# Design review: a minibinder against the mitochondrial 10 kDa heat shock protein

The target was the mitochondrial 10 kDa heat shock protein from Bilateria.

Target sequence: MAKAFRKFLPMFDRVLVERFSAETVTKGGIMIPEKSQGKVLQATVVAVGPGTTNKNGAVTPVSVTVGEKVLLPEYGGTKVVLDDKDYFLFRDADILGKYVE

Starting binder sequence: HPLLSVEEAEELIWELIYLQMGFTDALFALRRIAEREAGSEDGPKWERAFEEFKPADAAMAAEGNATKDRLHEYIKENQ

Folding the sequences together gives this model.
Amino acid sequence: MAKAFRKFLPMFDRVLVERFSAETVTKGGIMIPEKSQGKVLQATVVAVGPGTTNKNGAVTPVSVTVGEKVLLPEYGGTKVVLDDKDYFLFRDADILGKYVE
Amino acid sequence: HPLLSVEEAEELIWELIYLQMGFTDALFALRRIAEREAGSEDGPKWERAFEEFKPADAAMAAEGNATKDRLHEYIKENQ
């Protein structure tokens, strides 16, 4: 992790993510058709909110942490531009899953 | 003499972000309702509502993103 993301801290159960870059694989002469490349749904978590506080004051933290790779839904997400770079906000519950190594 | 300060332009960008977040929250709420009501008598109407709201959310996002881009350019020009 290069550095803590200090310009924006998501509130509640929000998670800020950076989508992966698309890449065309051309070694061996194989091309990925443009229509099959689709919207990039993989992302890296760059900042997380503290979670939600229940009626008893207990905090339920978000299910992901900074640096984890996640799968996003094909719709939704709110674009946030920070330092000329695009990031996206999602609720923790709307992230489809996280990749484990 | 800009008509807007840099701080006012930044505030407008954040207000647009919050508006878009709320609009998209409604989309995900409709999806959850359609999933819960799948197989019920009302299921098809909830699925239709979700499917109709999905492009509305995308169009709202496109307009919001264009406006935020113009505000970001305004900030760069007036710093």

Every structure and binding outcome described here was predicted by computation rather than measured.

## 1. Q20->K + F50->L

Computed for Q20->K + F50->L: much weaker binding to the target. In the starting binder, Q20 on helix 1 lay against target T78, and F50 on helix 2 against target Y75. The mutant could not be placed reliably, and neither mutation could be blamed individually. The starting binder remained the parent sequence.

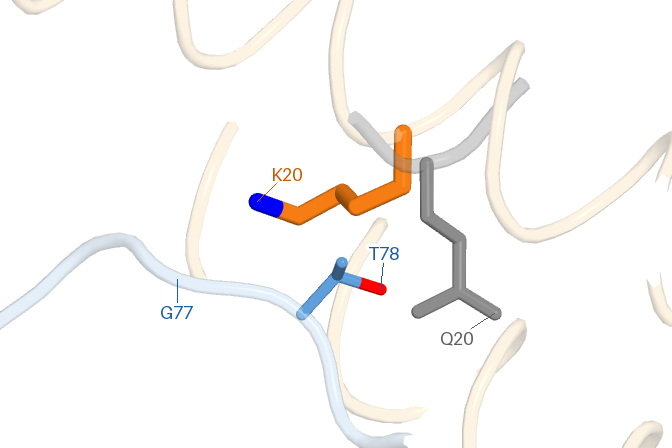
Q20->K near target G77 and T78, with the old side chain gray, the new one orange and target residues blue. Each close-up shows one of several predicted models, with close polar atoms joined by dashes; only those that persist from model to model count as bonds in the text.

## 2. F28->Y

F28->Y made predicted binding far weaker. On helix 1, F28 had nestled among target P73, Y75, G76 and D94, whereas the mutant had no dependable bound arrangement. Tyrosine adds only a hydroxyl, so this site may have lacked room or a partner for that polar group.

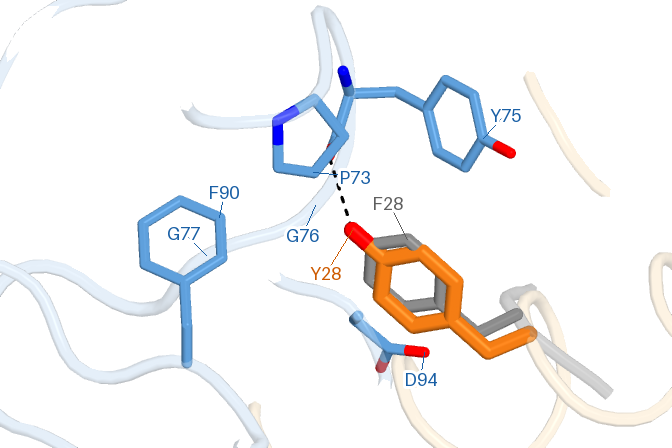
F28->Y among target P73, Y75, G76, G77, F90 and D94.

## 3. R31->W

What R31->W did to this binder was lower its predicted affinity sharply. R31 on helix 1 had only grazed target Y75, yet with tryptophan the binding mode became uncertain. That faint contact did not explain the loss, although a rigid indole may have been harder to accommodate than flexible arginine.

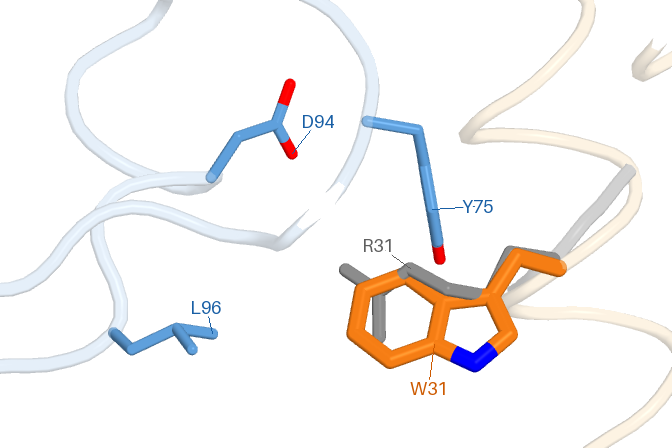
R31->W near target Y75, D94 and L96.

## 4. F28->I

For modelled binding, F28->I was very harmful. The ring that had met target P73, Y75, G76 and D94 was gone, and no convincing complex emerged. Together with the tyrosine result, this suggested a need for both the flat shape and the nonpolar edge of phenylalanine.

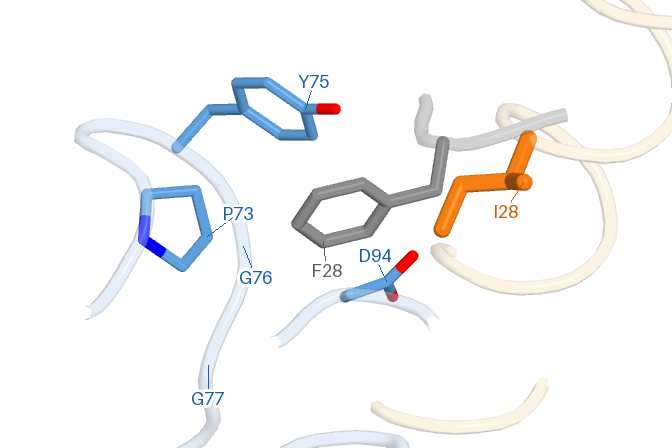
F28->I among target P73, Y75, G76, G77 and D94.

## 5. M21->E

With M21->E, the binder was predicted to grip the target better. M21 on helix 1 had rested against target R14, T78 and L89. Glutamate kept the R14 packing and formed salt bridges with target R14 and R91. Meanwhile, binder D25 lost its own bridge to R14 and sat near the like-charged target D94. Pairing an acid with both arginines apparently outweighed these costs, and this design became the parent sequence.

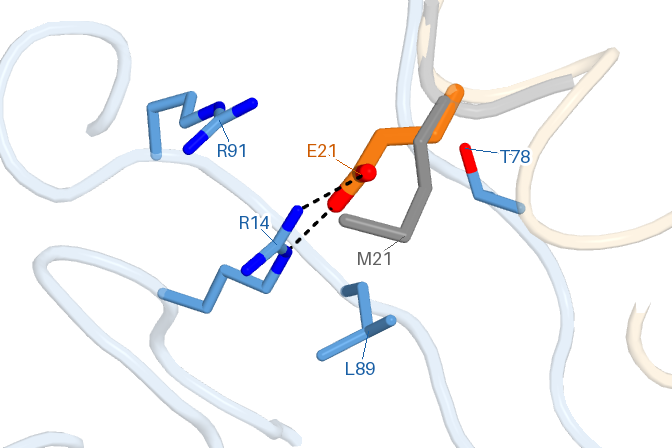
M21->E beside target R14, T78, L89 and R91.

## 6. D57->H

The computed result for D57->H was weaker binding. Both side chains at this helix 2 position merely brushed target G76. Elsewhere, binder E21 gained a hydrogen bond to target T78 and packing with T78 and L89, and binder D25 no longer sat near target D94. However, E21 lost its salt bridge to target R91, which may have mattered more.

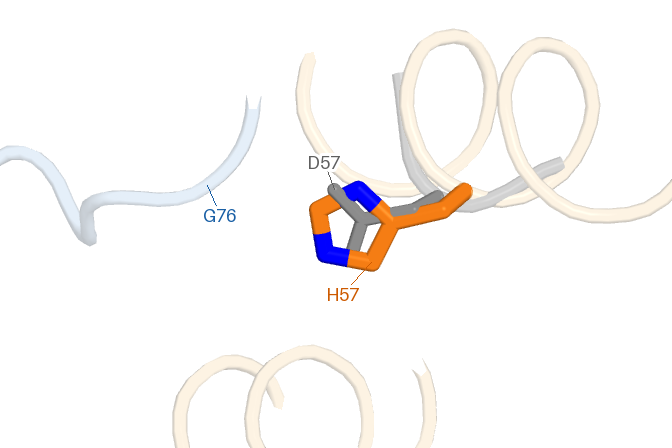
D57->H near target G76.

## 7. L19->F + F23->L

L19->F + F23->L made modelled binding weaker. Neither helix 1 position touched the target consistently, before or after. Binder T24 gained a hydrogen bond to the target G77 backbone, but binder Q20 lost contact with target T78, and E21 lost its bridge to target R91. Altered packing within the binder may have shifted the helix.

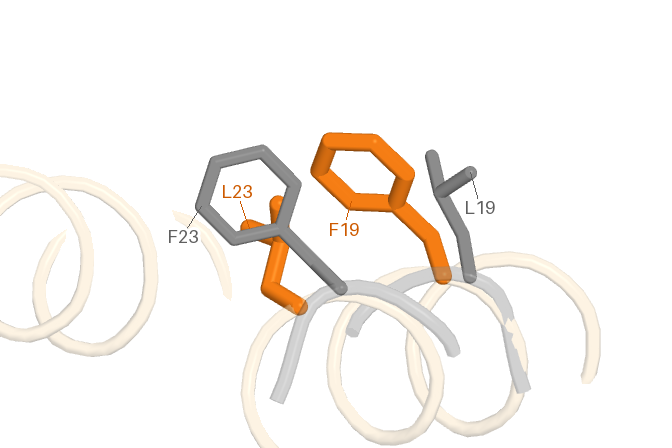
L19->F + F23->L, with no target residue close enough to draw.

## 8. L19->F

On its own, L19->F kept predicted affinity about unchanged. Position 19 still made no lasting target contact, and binder Q20 again came away from target T78, so that contact looked dispensable. The preceding loss therefore pointed to F23->L, alone or in combination. L19->F was not carried forward.

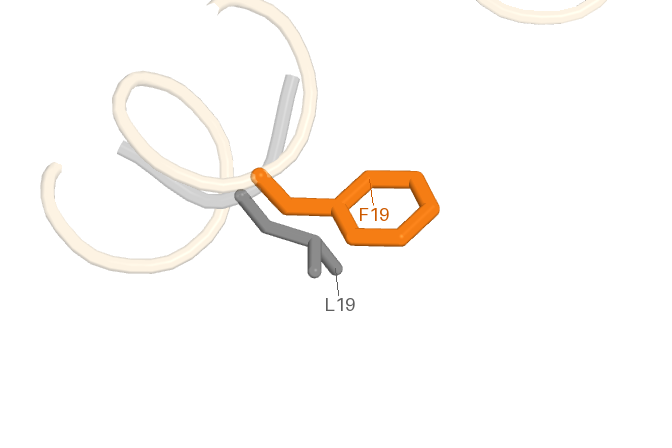
L19->F, with no target residue near enough to show.

## 9. A66->R

For predicted binding, A66->R was strongly detrimental. Neither residue at this helix 2 position engaged the target steadily, but binder E21 lost its salt bridge to target R91. The added positive charge may have acted indirectly, though the contacts did not account for so large a drop.

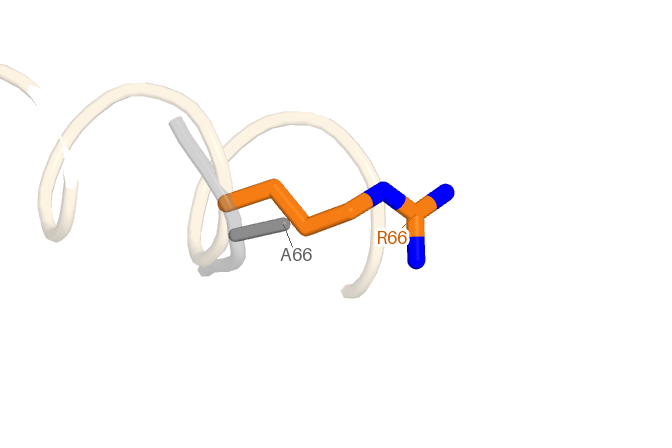
A66->R, with no target residue within drawing range.

## 10. T24->S + N65->D

With T24->S + N65->D, the binder held the target better in the prediction. On helix 1, T24 had lain against target G76. Serine contacted both G76 and G77 and hydrogen-bonded to the G77 backbone, perhaps because a smaller side chain fitted this glycine loop more closely. On helix 2, D65 rested against target K79 as N65 had, adding a complementary charge but no salt bridge.

Binder E21 also gained a backbone hydrogen bond to target T78, and binder F28 reached target F90. Neither mutation was tested alone, so the credit could not be divided. Both joined M21->E in the parent sequence.

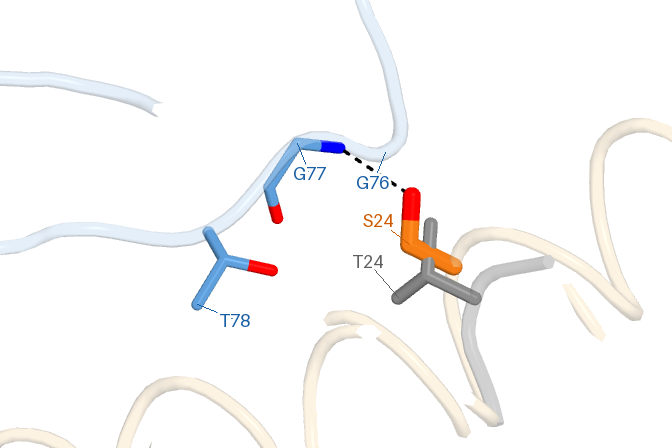
T24->S beside target G76, G77 and T78.

## 11. E10->P + L27->I

Computed for E10->P + L27->I: far weaker binding. Binder E10 had made no stable target contact, while L27 had leaned on target Y75. The mutant had no trustworthy placement. Proline could have disrupted helix 1, or the branching of isoleucine could have spoiled the fit against Y75.

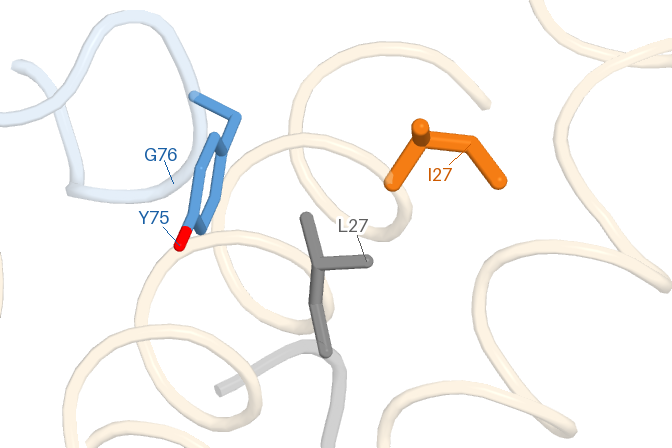
L27->I near target Y75 and G76, overlaid on the parent sequence's pose.

## 12. L27->Y + F50->M

L27->Y + F50->M made predicted binding much weaker. Binder L27 and F50 had met target Y75 from different helices, and replacing both left the complex poorly defined. The pair plausibly distorted the nonpolar seat for that ring, although this design did not separate their effects.

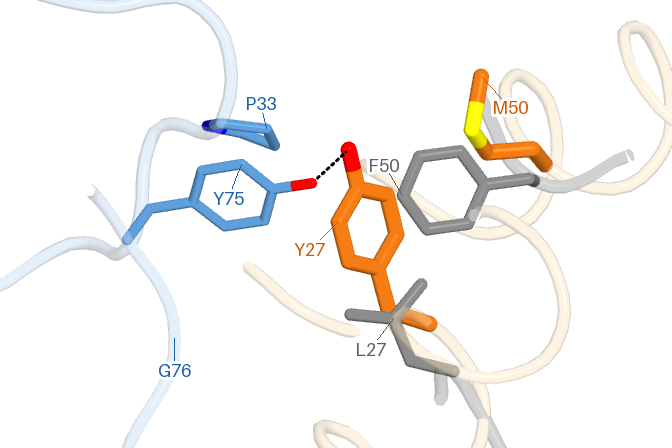
L27->Y + F50->M near target P33, Y75 and G76.

## 13. E21->R

The effect of E21->R was a steep fall in predicted affinity. Arginine still touched target R14, but put like charges together where glutamate had bridged to target R14 and R91. The backbone hydrogen bond to target T78 also went, as did the packing of binder I17 there. Binder D25 switched its bridge from R91 to R14. Repulsion was the likely cause, consistent with the earlier gain from an acid.

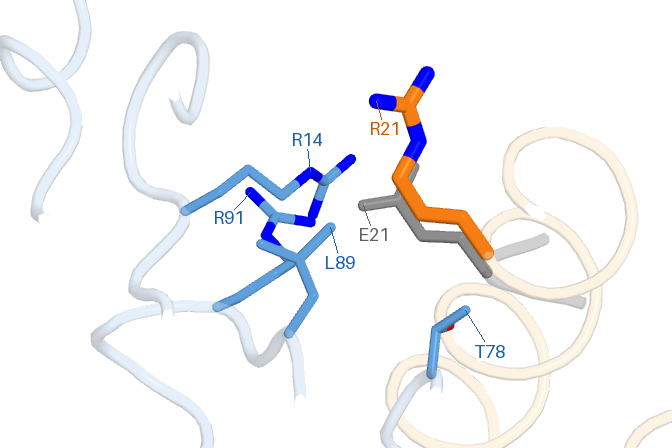
E21->R beside target R14, T78, L89 and R91.

## 14. F50->K

For computed binding, F50->K was very damaging. Binder F50 had supported target Y75, and the lysine variant found no reliable position on the target. A flexible, charged chain was probably a poor substitute for a broad aromatic face.

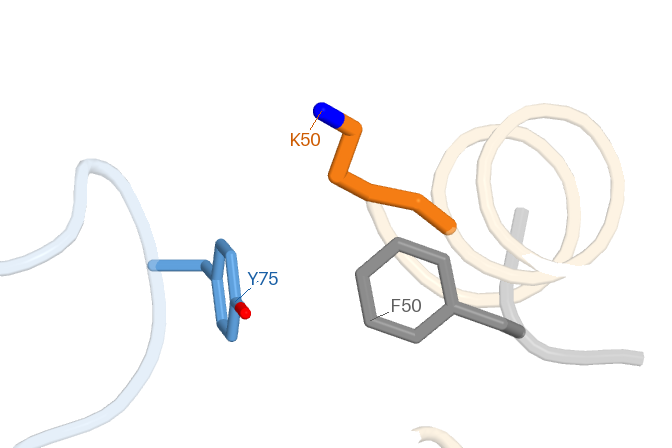
F50->K near target Y75, overlaid on the parent sequence's pose.

## 15. E21->W + K54->M

With E21->W + K54->M, the binder was expected to grip the target far worse. Tryptophan removed the acid that had paired with target R14 and R91, and methionine replaced a helix 2 lysine lying against target Y75. The new contacts could not be established. Losing the salt bridges was a plausible cause, but neither mutation was isolated.

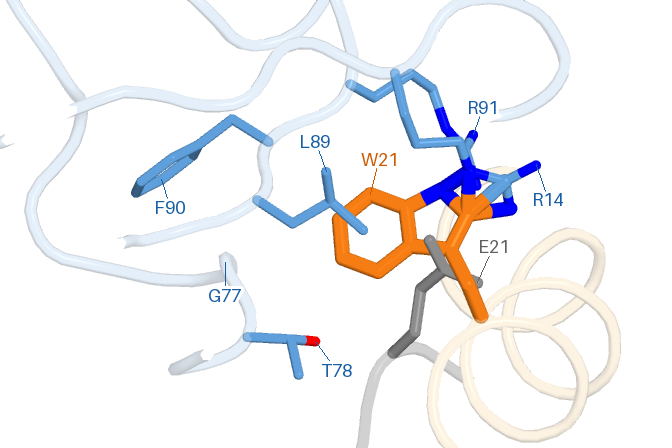
E21->W among target R14, G77, T78, L89, F90 and R91.

## 16. F50->M

The computed result for F50->M was much weaker binding. Phenylalanine had pressed against target Y75, whereas methionine kept no steady hold on the target. Hydrophobicity alone thus seemed insufficient here. This mutation could have accounted for the loss in design 12, leaving the effect of L27->Y unknown.

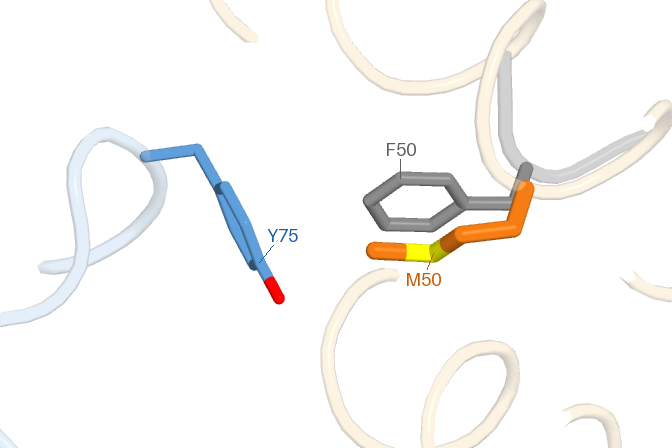
F50->M beside target Y75.

## The best design and what the target favored

Design 10, carrying M21->E + T24->S + N65->D, was the best overall. It was predicted to bind far better than the starting binder, with a confidently modelled interface.

Final binder sequence: HPLLSVEEAEELIWELIYLQEGFSDALFALRRIAEREAGSEDGPKWERAFEEFKPADAAMAAEGDATKDRLHEYIKENQ

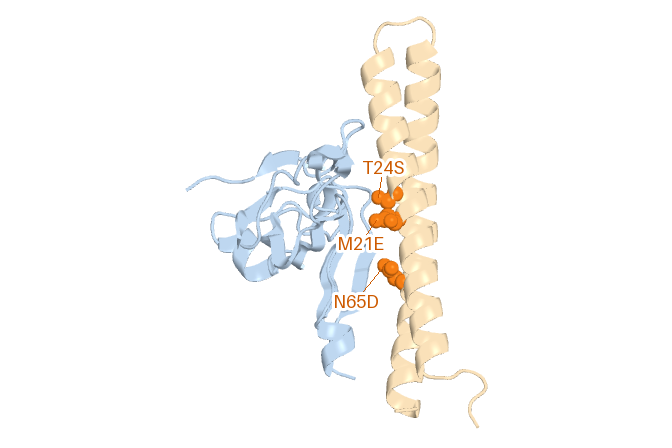
The final complex, with the target pale blue, the binder pale orange and the side chains from M21->E + T24->S + N65->D as orange spheres.

The predictions favored an acid at binder position 21, facing target R14 and R91, and phenylalanine at positions 28 and 50, around target Y75. Binder L27, R31 and K54 completed the packing on that tyrosine. A small hydroxyl side chain at 24, against target G76 and G77, and an acid at 65, beside target K79, were favored as a pair.

Other contacts were retained but never tested by mutation. Binder W14 met target F8, I17 met T78 and V80, and H72 met V81. Binder D25, R32 and K76 formed salt bridges with target R91, D94 and D84, respectively, and binder K68 hydrogen-bonded to the target K79 backbone.

The predictions disfavored a positive charge at binder position 21, tryptophan at 31, and even conservative replacements of F28 or F50. Positions with little or no target contact also called for care: D57->H, A66->R and L19->F + F23->L each weakened modelled binding, and each lost the salt bridge between binder E21 and target R91.